Target, a tetratricopeptide repeat protein from Desulfovibrionaceae: MFSDSDISLLLDVANAACHKGHVADARSIYEGVLAVRPGFAPARLGQALSHAVVNEFAEAERIINEEVLAEAPEDTDAKALLGLTYFLAGRDEEARDVLRPVAEGDTPAAYVARGLLEGIR

Starting design, a 68-residue minibinder: MTKEEALKAFQSIRELAIESDDLEPIVKLHDGLRSYMQSEYESGGIDPAEPLEEADALKREIEEKRNQ

Backbone model:
């Protein structure tokens, strides 16, 4: 029986592929997950990551805002990824604005946000 | 990715193929995983023989189901 642990394994593989530059492979995996779990935020954020790592910042931002935050405005993982996207795009003020509230929280995303804020001056 | 993680990921795809009526997304999922695993093999990150055999066997199983 296909389960949440199966999805987690596949997303871990796809995320690793993204970070290693295997973007097309990662996107194929994300698309497969979304076909069986429509609207699954971690997979949509994976798609956004796959665009951000190849400097497709507008598409990454669109996915995060329109496909994740529109339905889950308080998703801190999404906000952290949006902040990363702004940072990589050189949009420091926008990155700082989205990351500062996340950094004040106690979620795992807070640690990522603090690290990114230290890299922005 | 370890050999054991690759085999487990292909097993997960097999379970999905058994439970699904629309196999096109599952073929995409399989092909993405196999392609990534091949790249890891070429970089020395995985012992390829058993995982590649499993990937190829799974592709044949999916294709057989599509032809039913």

All structures and outcomes here were predicted by computation, and none was confirmed by experiment.

The first candidate, L23N+K28R, was predicted to bind more weakly than the starting design, which remained the baseline. Both positions lay in the binder's second helix, where Leu23 had no consistent contact with the target and Lys28 only grazed target Ser28 and Glu31. The candidate could not be placed reliably, and the sparse original contacts did not explain the loss.

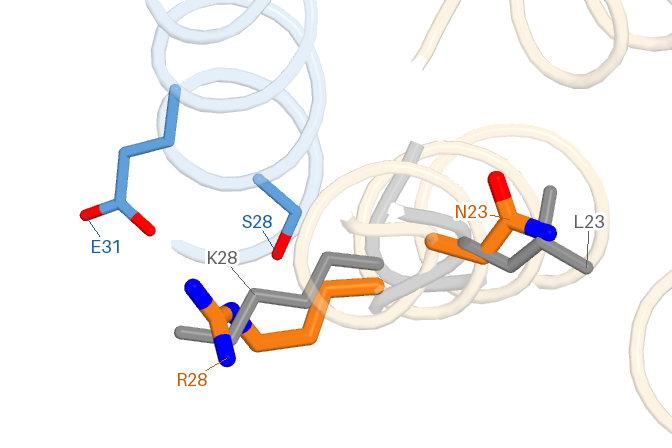
L23N+K28R near target Ser28 and Glu31, with old side chains in gray, new ones in orange and target residues in blue. Here and below, any dashes link polar atoms that lie close in one sampled model; the text follows the consensus of the predictions, so the two can differ.

L16F+G32P was strongly disfavored by the calculation. In the baseline, Leu16 of the binder's first helix rested against target Phe2 and Val36, while Gly32 of the second lay just within reach of target Asp25, Ser28 and Ile29. No dependable complex emerged. Proline inside a helix removes a backbone hydrogen bond and may have distorted the binding face, but its effect could not be separated from that of the bulkier phenylalanine.

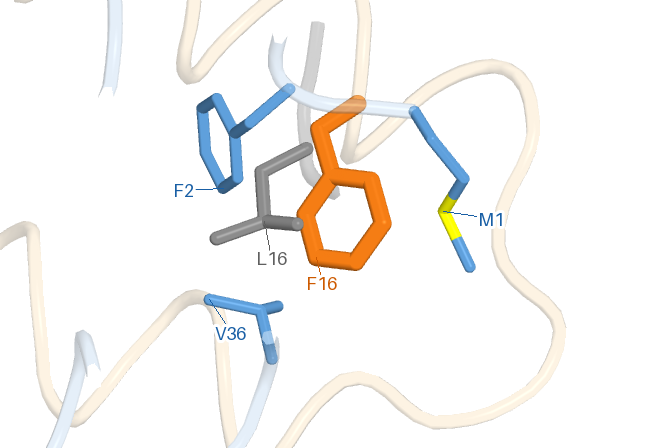
L16F with target Met1, Phe2 and Val36.

A9L was predicted to impair binding. Ala9, in the binder's first helix, had only brushed target Leu9 and Leu10, whereas leucine settled against both and against target Asp6. Its neighbors shifted in turn: binder Glu5 replaced Lys8 against target Leu9, and binder Ser12 and Leu29 reached target Phe2, but Ser12 lost its packing with target Asp6 and binder Leu16 left target Val36. The added bulk apparently disturbed a better fit.

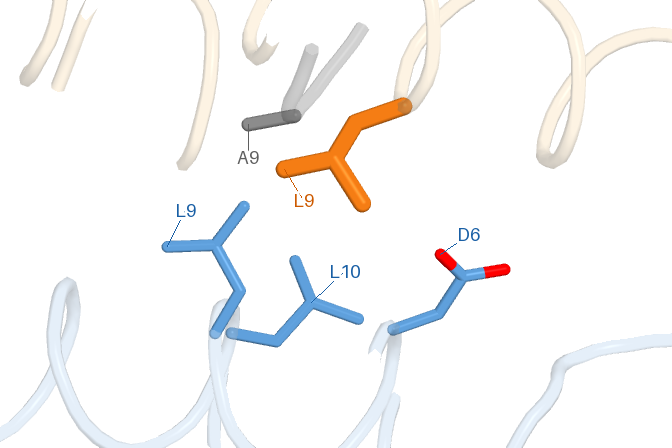
A9L with target Asp6, Leu9 and Leu10.

With L16F+L33R, the design was predicted to bind much more weakly. Binder Leu16 had lain against target Phe2 and Val36, and Leu33, in the second helix, had made glancing contact with target Val13 and Ile29. The new binding geometry was uncertain. Placing a charged arginine beside those hydrophobic side chains could have been costly, although phenylalanine may have contributed too.

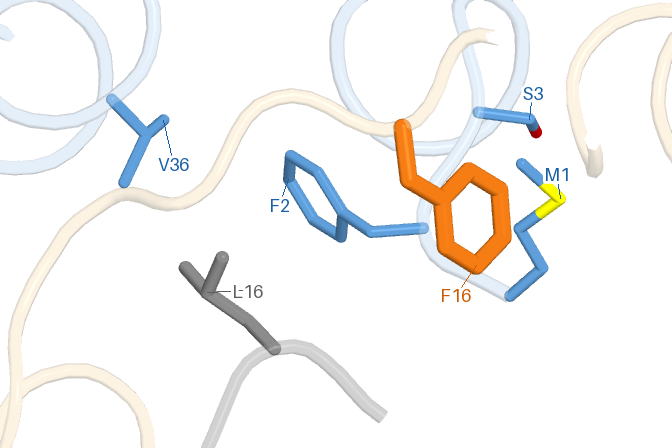
L16F, overlaid on the earlier design's pose, with target Met1, Phe2, Ser3 and Val36.

The calculation disfavored E40L. Glu40, in the binder's second helix, had formed a salt bridge with target Lys20, which an uncharged leucine cannot do. Loss of that charge pair was the simplest explanation, though there was no reliable structure to check it against.

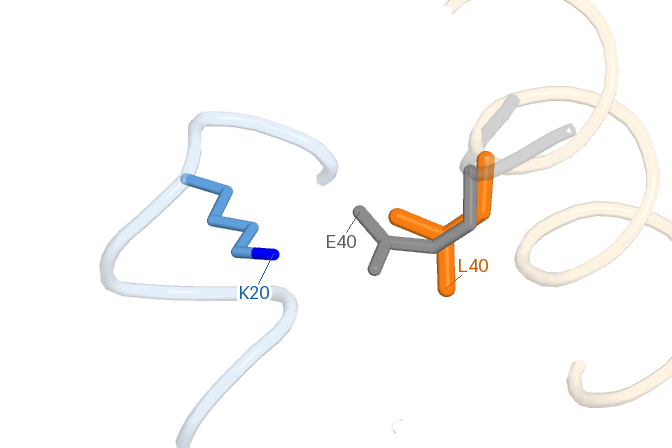
E40L beside target Lys20.

E19K+G32A was predicted to impair binding severely. Glu19, in the binder's first helix, had lain along target Met1 and Phe2 and hydrogen-bonded to the Phe2 backbone, while binder Gly32 faced target Asp25, Ser28 and Ile29. The candidate's position on the target was unresolved. Lysine may have suited the target's positively charged amino terminus poorly, and even alanine's methyl group may have crowded position 32.

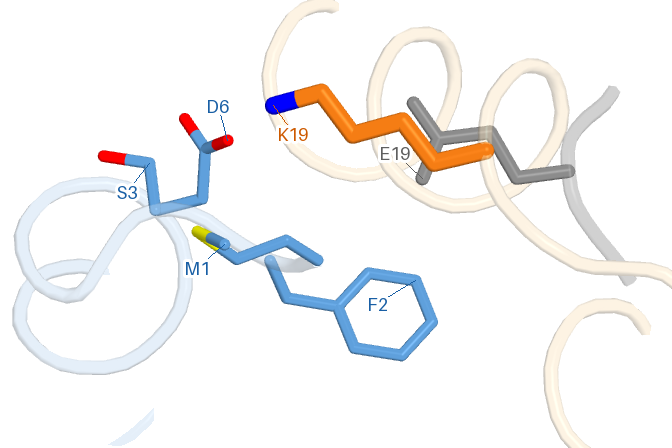
E19K with target Met1, Phe2, Ser3 and Asp6.

The candidate S12R+E19Y was predicted to bind far more weakly. Both mutations replaced hydrogen-bonding residues of the binder's first helix: Ser12 had bonded to target Asp6, and Glu19 to the backbone of target Phe2. With no trustworthy model of the new contacts, it could only be inferred that one or both larger side chains fitted badly at these polar sites.

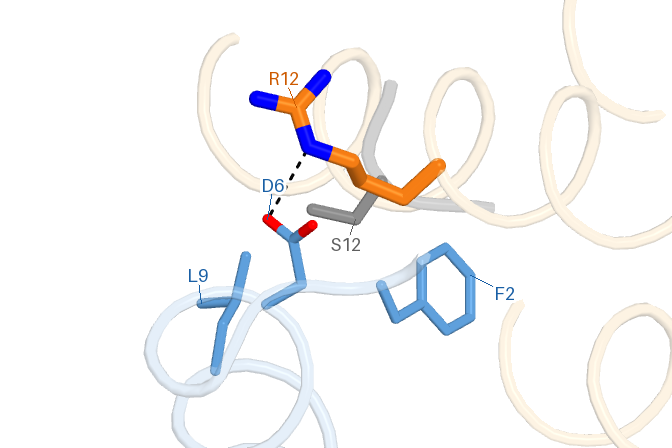
S12R with target Phe2, Asp6 and Leu9.

P25M+G32K was heavily disfavored by the calculation. Pro25, early in the binder's second helix, had rested on target Ala35, and Gly32 had lightly touched the target around Ile29. The prediction settled on no clear arrangement. A long, charged lysine may not have fitted where glycine had been, and methionine may also have altered the start of the helix.

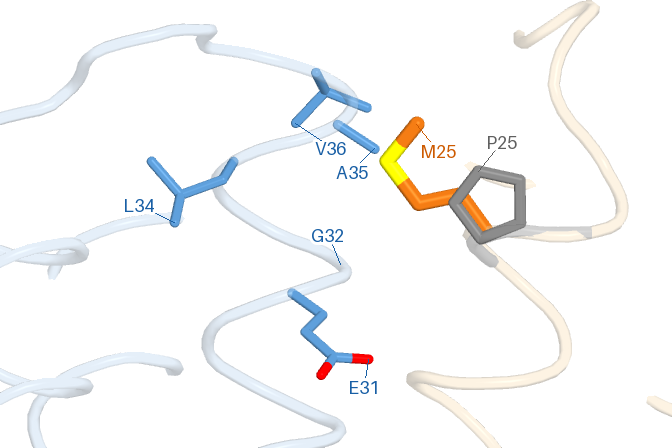
P25M, overlaid on the earlier design's pose, with target Glu31, Gly32, Leu34, Ala35 and Val36.

E19I was predicted to impair binding. Isoleucine could in principle have kept binder Glu19's nonpolar contact with target Met1 and Phe2, but its side chain could not hydrogen-bond to the Phe2 backbone. Although the modelled complex was unreliable, the result suggested that greasy contact was no substitute for the carboxylate here.

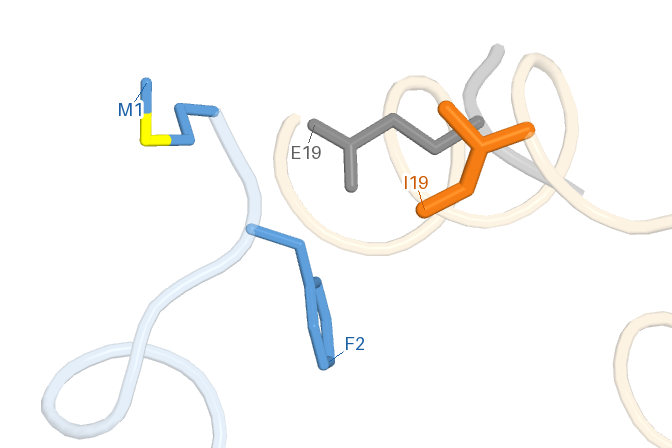
E19I with target Met1 and Phe2.

On its own, S12R was predicted to make the design bind much more weakly. Binder Ser12 had sat against target Asp6 and hydrogen-bonded to it. Arginine might seem a natural partner for aspartate, yet no convincing complex formed, perhaps because the site was too tight for so long a side chain. This mutation therefore sufficed for a large loss without E19Y.

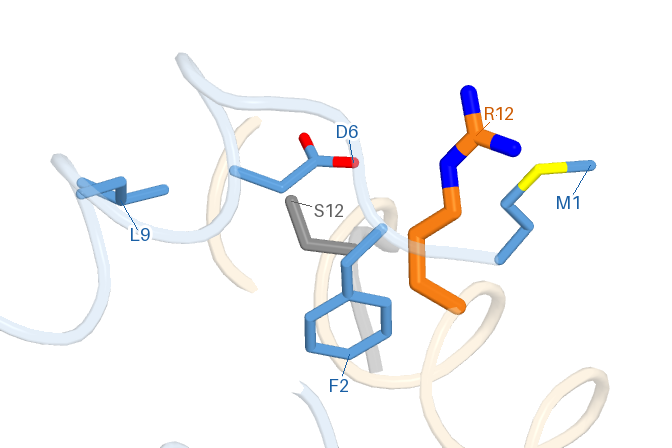
S12R with target Met1, Phe2, Asp6 and Leu9.

L16F+S39L was disfavored by the calculation. It altered binder Leu16, next to target Phe2 and Val36, and Ser39, a second-helix residue that skimmed target His22 and Asp25. The new contacts could not be established. Every candidate with Phe16 had now lost ground, consistent with an oversized ring, but it was never tested alone, and leucine may also have been a poor match for the polar neighbors of position 39.

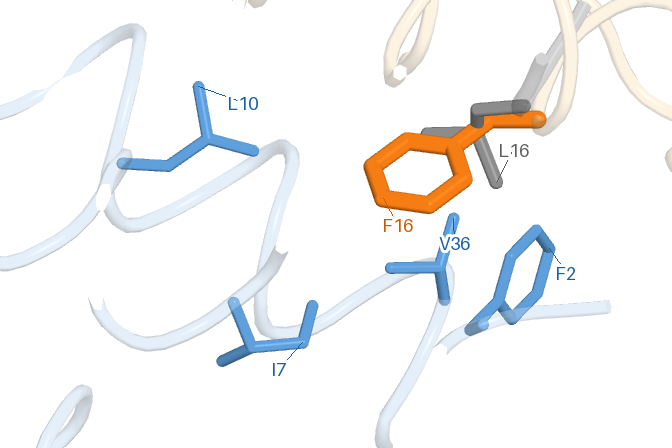
L16F with target Phe2, Ile7, Leu10 and Val36.

G32Y was predicted to impair binding greatly. Binder Gly32 had made only faint contact with target Asp25, Ser28 and Ile29, which might have suggested a gap to fill. The tyrosine candidate, however, found no well-defined placement. More likely, the absence of a side chain let the helices approach closely, a reading that also fitted the paired candidates carrying proline, alanine or lysine there.

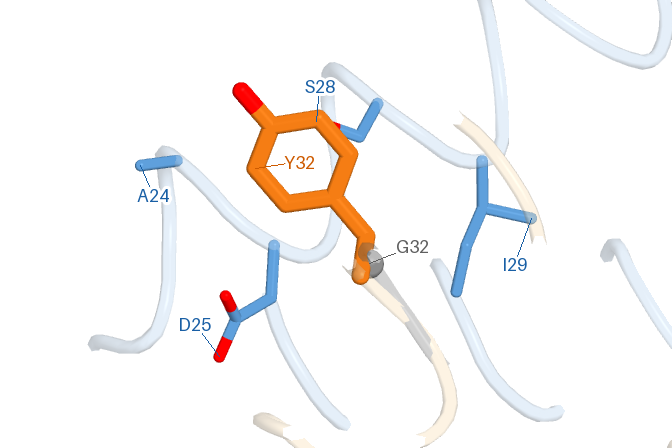
G32Y, overlaid on the earlier design's pose, with target Ala24, Asp25, Ser28 and Ile29.

The candidate Y36F+P48G was predicted to bind more tightly and became the baseline. In the binder's second helix, Phe36 kept tyrosine's contacts with target Val13, Ala17, Lys20, His22 and Asp25, including the hydrogen bond from its backbone to Asp25. Loop position 48 had no lasting target contact before or after, while binder Lys28 drew closer to target Ser28 and Glu31. The hydroxyl thus appeared dispensable, but the gain could have come from a less polar ring, a more flexible loop or both.

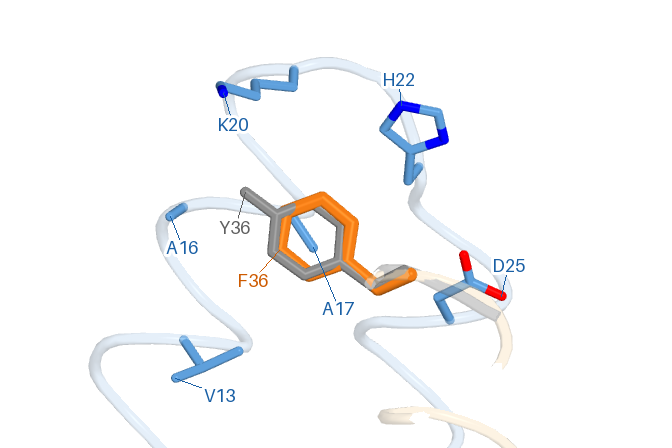
Y36F with target Val13, Ala16, Ala17, Lys20, His22 and Asp25.

Against this baseline, S35K+E40K was strongly disfavored by the calculation. Along the binder's second helix, Ser35 had hydrogen-bonded to target Asp25 and Glu40 had paired with target Lys20. No credible binding mode was found. Lys40 would have faced a like charge, and Lys35, although opposite in charge to Asp25, may have been too long to stand in for serine.

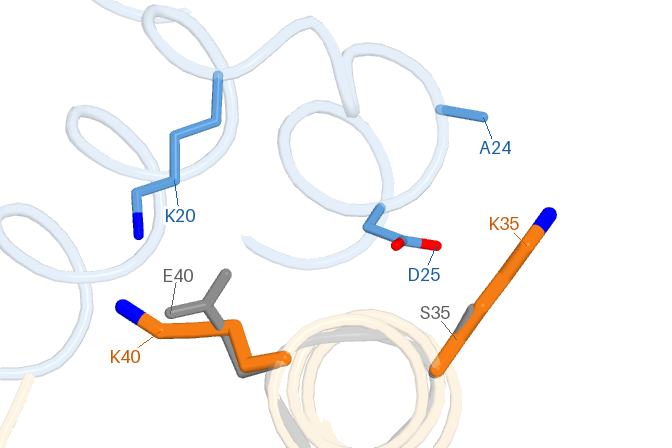
S35K+E40K, overlaid on the earlier design's pose, with target Lys20, Ala24 and Asp25.

G45E was predicted to improve binding and was carried forward with Y36F+P48G. Gly45, in a binder loop, had made no persistent contact with the target, whereas glutamate reached target Lys20 and formed a salt bridge. That new charge pair probably accounted for the gain. It also agreed with the results at binder position 40, which pointed to a preference for acidic partners around this lysine.

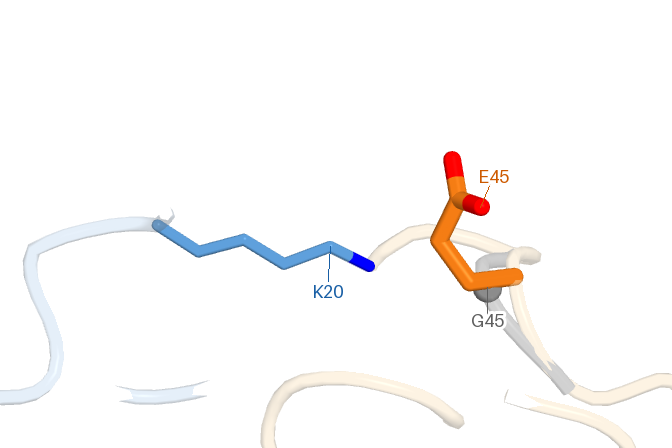
G45E beside target Lys20.

With L16A+G32A, the design was predicted to bind far more weakly. Alanine at binder position 16 removed most of the side chain that had met target Phe2 and Val36, while alanine at 32 added bulk opposite target Asp25, Ser28 and Ile29. The complex was too uncertain to interpret, so a cavity at one site and crowding at the other both remained plausible.

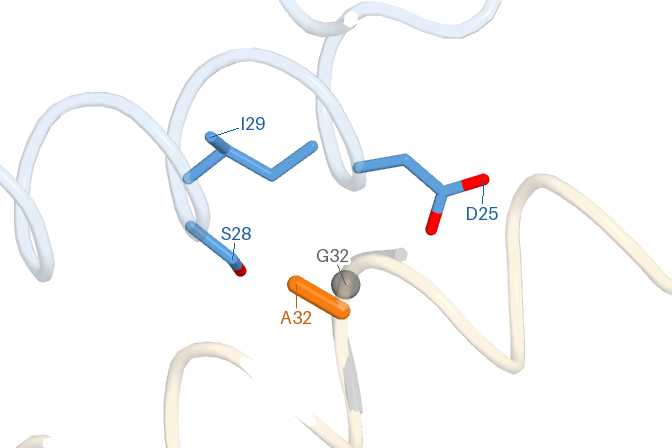
G32A with target Asp25, Ser28 and Ile29.

The calculation disfavored L16V. The shorter valine kept target Phe2 but exchanged target Val36 for Met1. Along the first helix, binder Ser12 and Ile13 gained contact with target Phe2, and binder Glu5 replaced Ala9 against target Leu9. Meanwhile Ile13 left target Leu10, and binder Glu15 lost its hydrogen bond to the target Met1 backbone. The helix seemed to have slipped into a less favorable position.

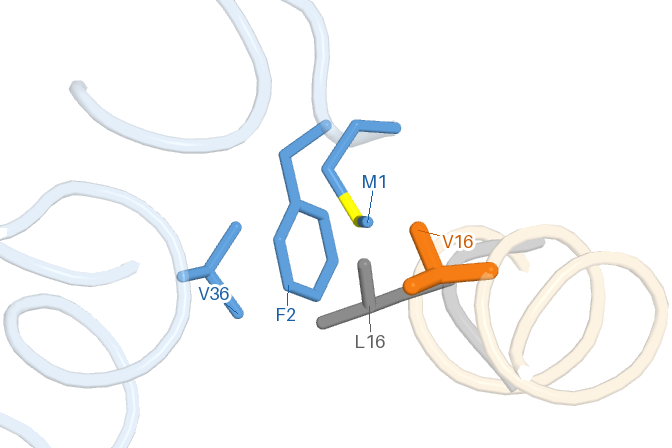
L16V with target Met1, Phe2 and Val36.

S12M+E19K was predicted to impair binding sharply. Binder Met12 touched target Asp6 and Leu10 but lacked serine's hydrogen bond to Asp6. Binder Lys19 lost glutamate's bond to the target Phe2 backbone and scarcely reached target Met1. Binder Glu15 also lost its bond to that methionine's backbone, and binder Ala9 and Ile13 parted from target Leu9 and Leu10, respectively. The new nonpolar contact apparently could not compensate, though neither mutation could be singled out.

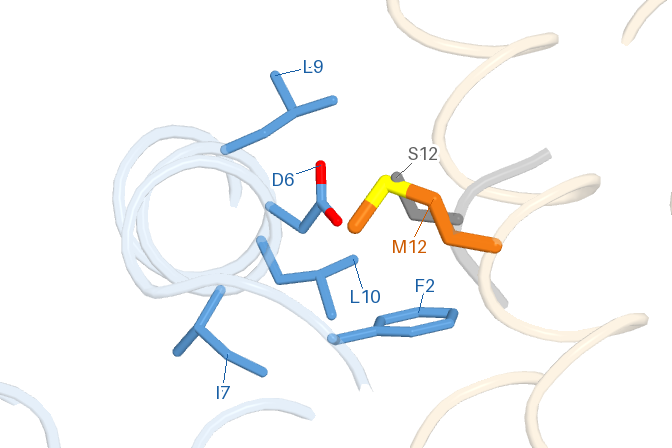
S12M with target Phe2, Asp6, Ile7, Leu9 and Leu10.

L16V+L33A was favored by the calculation, and both mutations were kept. This time binder Val16 held both target Phe2 and Val36, while Ala33 only grazed target Ile29, against which Leu33 had rested in the baseline. Binder Ser12 gained contact with target Leu10, binder Leu29 reached target Gly32, and binder Glu19 added a hydrogen bond to the target Met1 backbone. Binder Lys28 gave up target Ser28 and Glu31, including a salt bridge to the latter.

Because L16V alone had lost to the same baseline, L33A made the difference in the presence of valine. Trimming both helices may have let the binder seat more closely, but L33A was not tested alone.

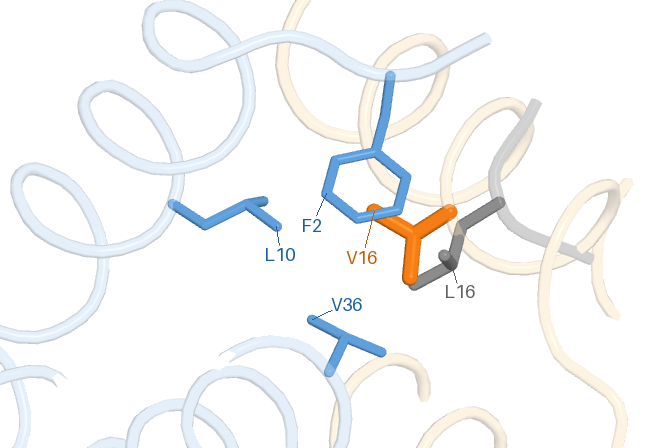
L16V with target Phe2, Leu10 and Val36.

The best design overall carried L16V+L33A+Y36F+G45E+P48G. Its interface was modelled with confidence, and it was predicted to bind far more tightly than the starting design.

Final sequence: MTKEEALKAFQSIREVAIESDDLEPIVKLHDGARSFMQSEYESGEIDGAEPLEEADALKREIEEKRNQ

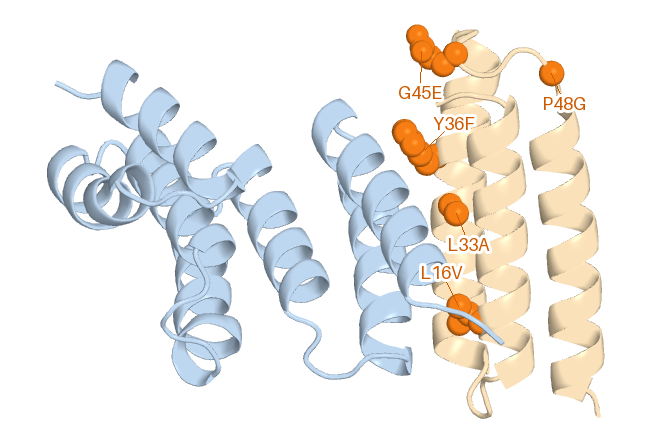
The final complex, with the target in pale blue, the binder in pale orange and side chains that differ from the start as orange spheres.

Taken together, the predictions favored a closely fitted hydrophobic center bordered by specific polar partners. In the center, binder Phe36 lay against the target surface formed by Val13, Ala16, Ala17 and their neighbors, binder Leu29 met target Leu10, Ile29 and Gly32, and an aliphatic residue at binder position 16 spanned target Phe2 and Val36. Valine was preferred there only together with alanine at 33. At the edges, the favored binder kept Ser12 and Ser35 for target Asp6 and Asp25, Glu15 and Glu19 for the target's amino-terminal backbone, and Glu40 for target Lys20. Glutamate at 45 was also favored, although its salt bridge was not among the final design's contacts.

The predictions argued against replacing binder Gly32, putting leucine at 9 or long side chains at 12, and removing or reversing the negative charge at 19 or 40. Phenylalanine at 16, arginine at 33 and lysine at 35 also appeared best avoided, with less certainty, since each was seen only alongside another mutation.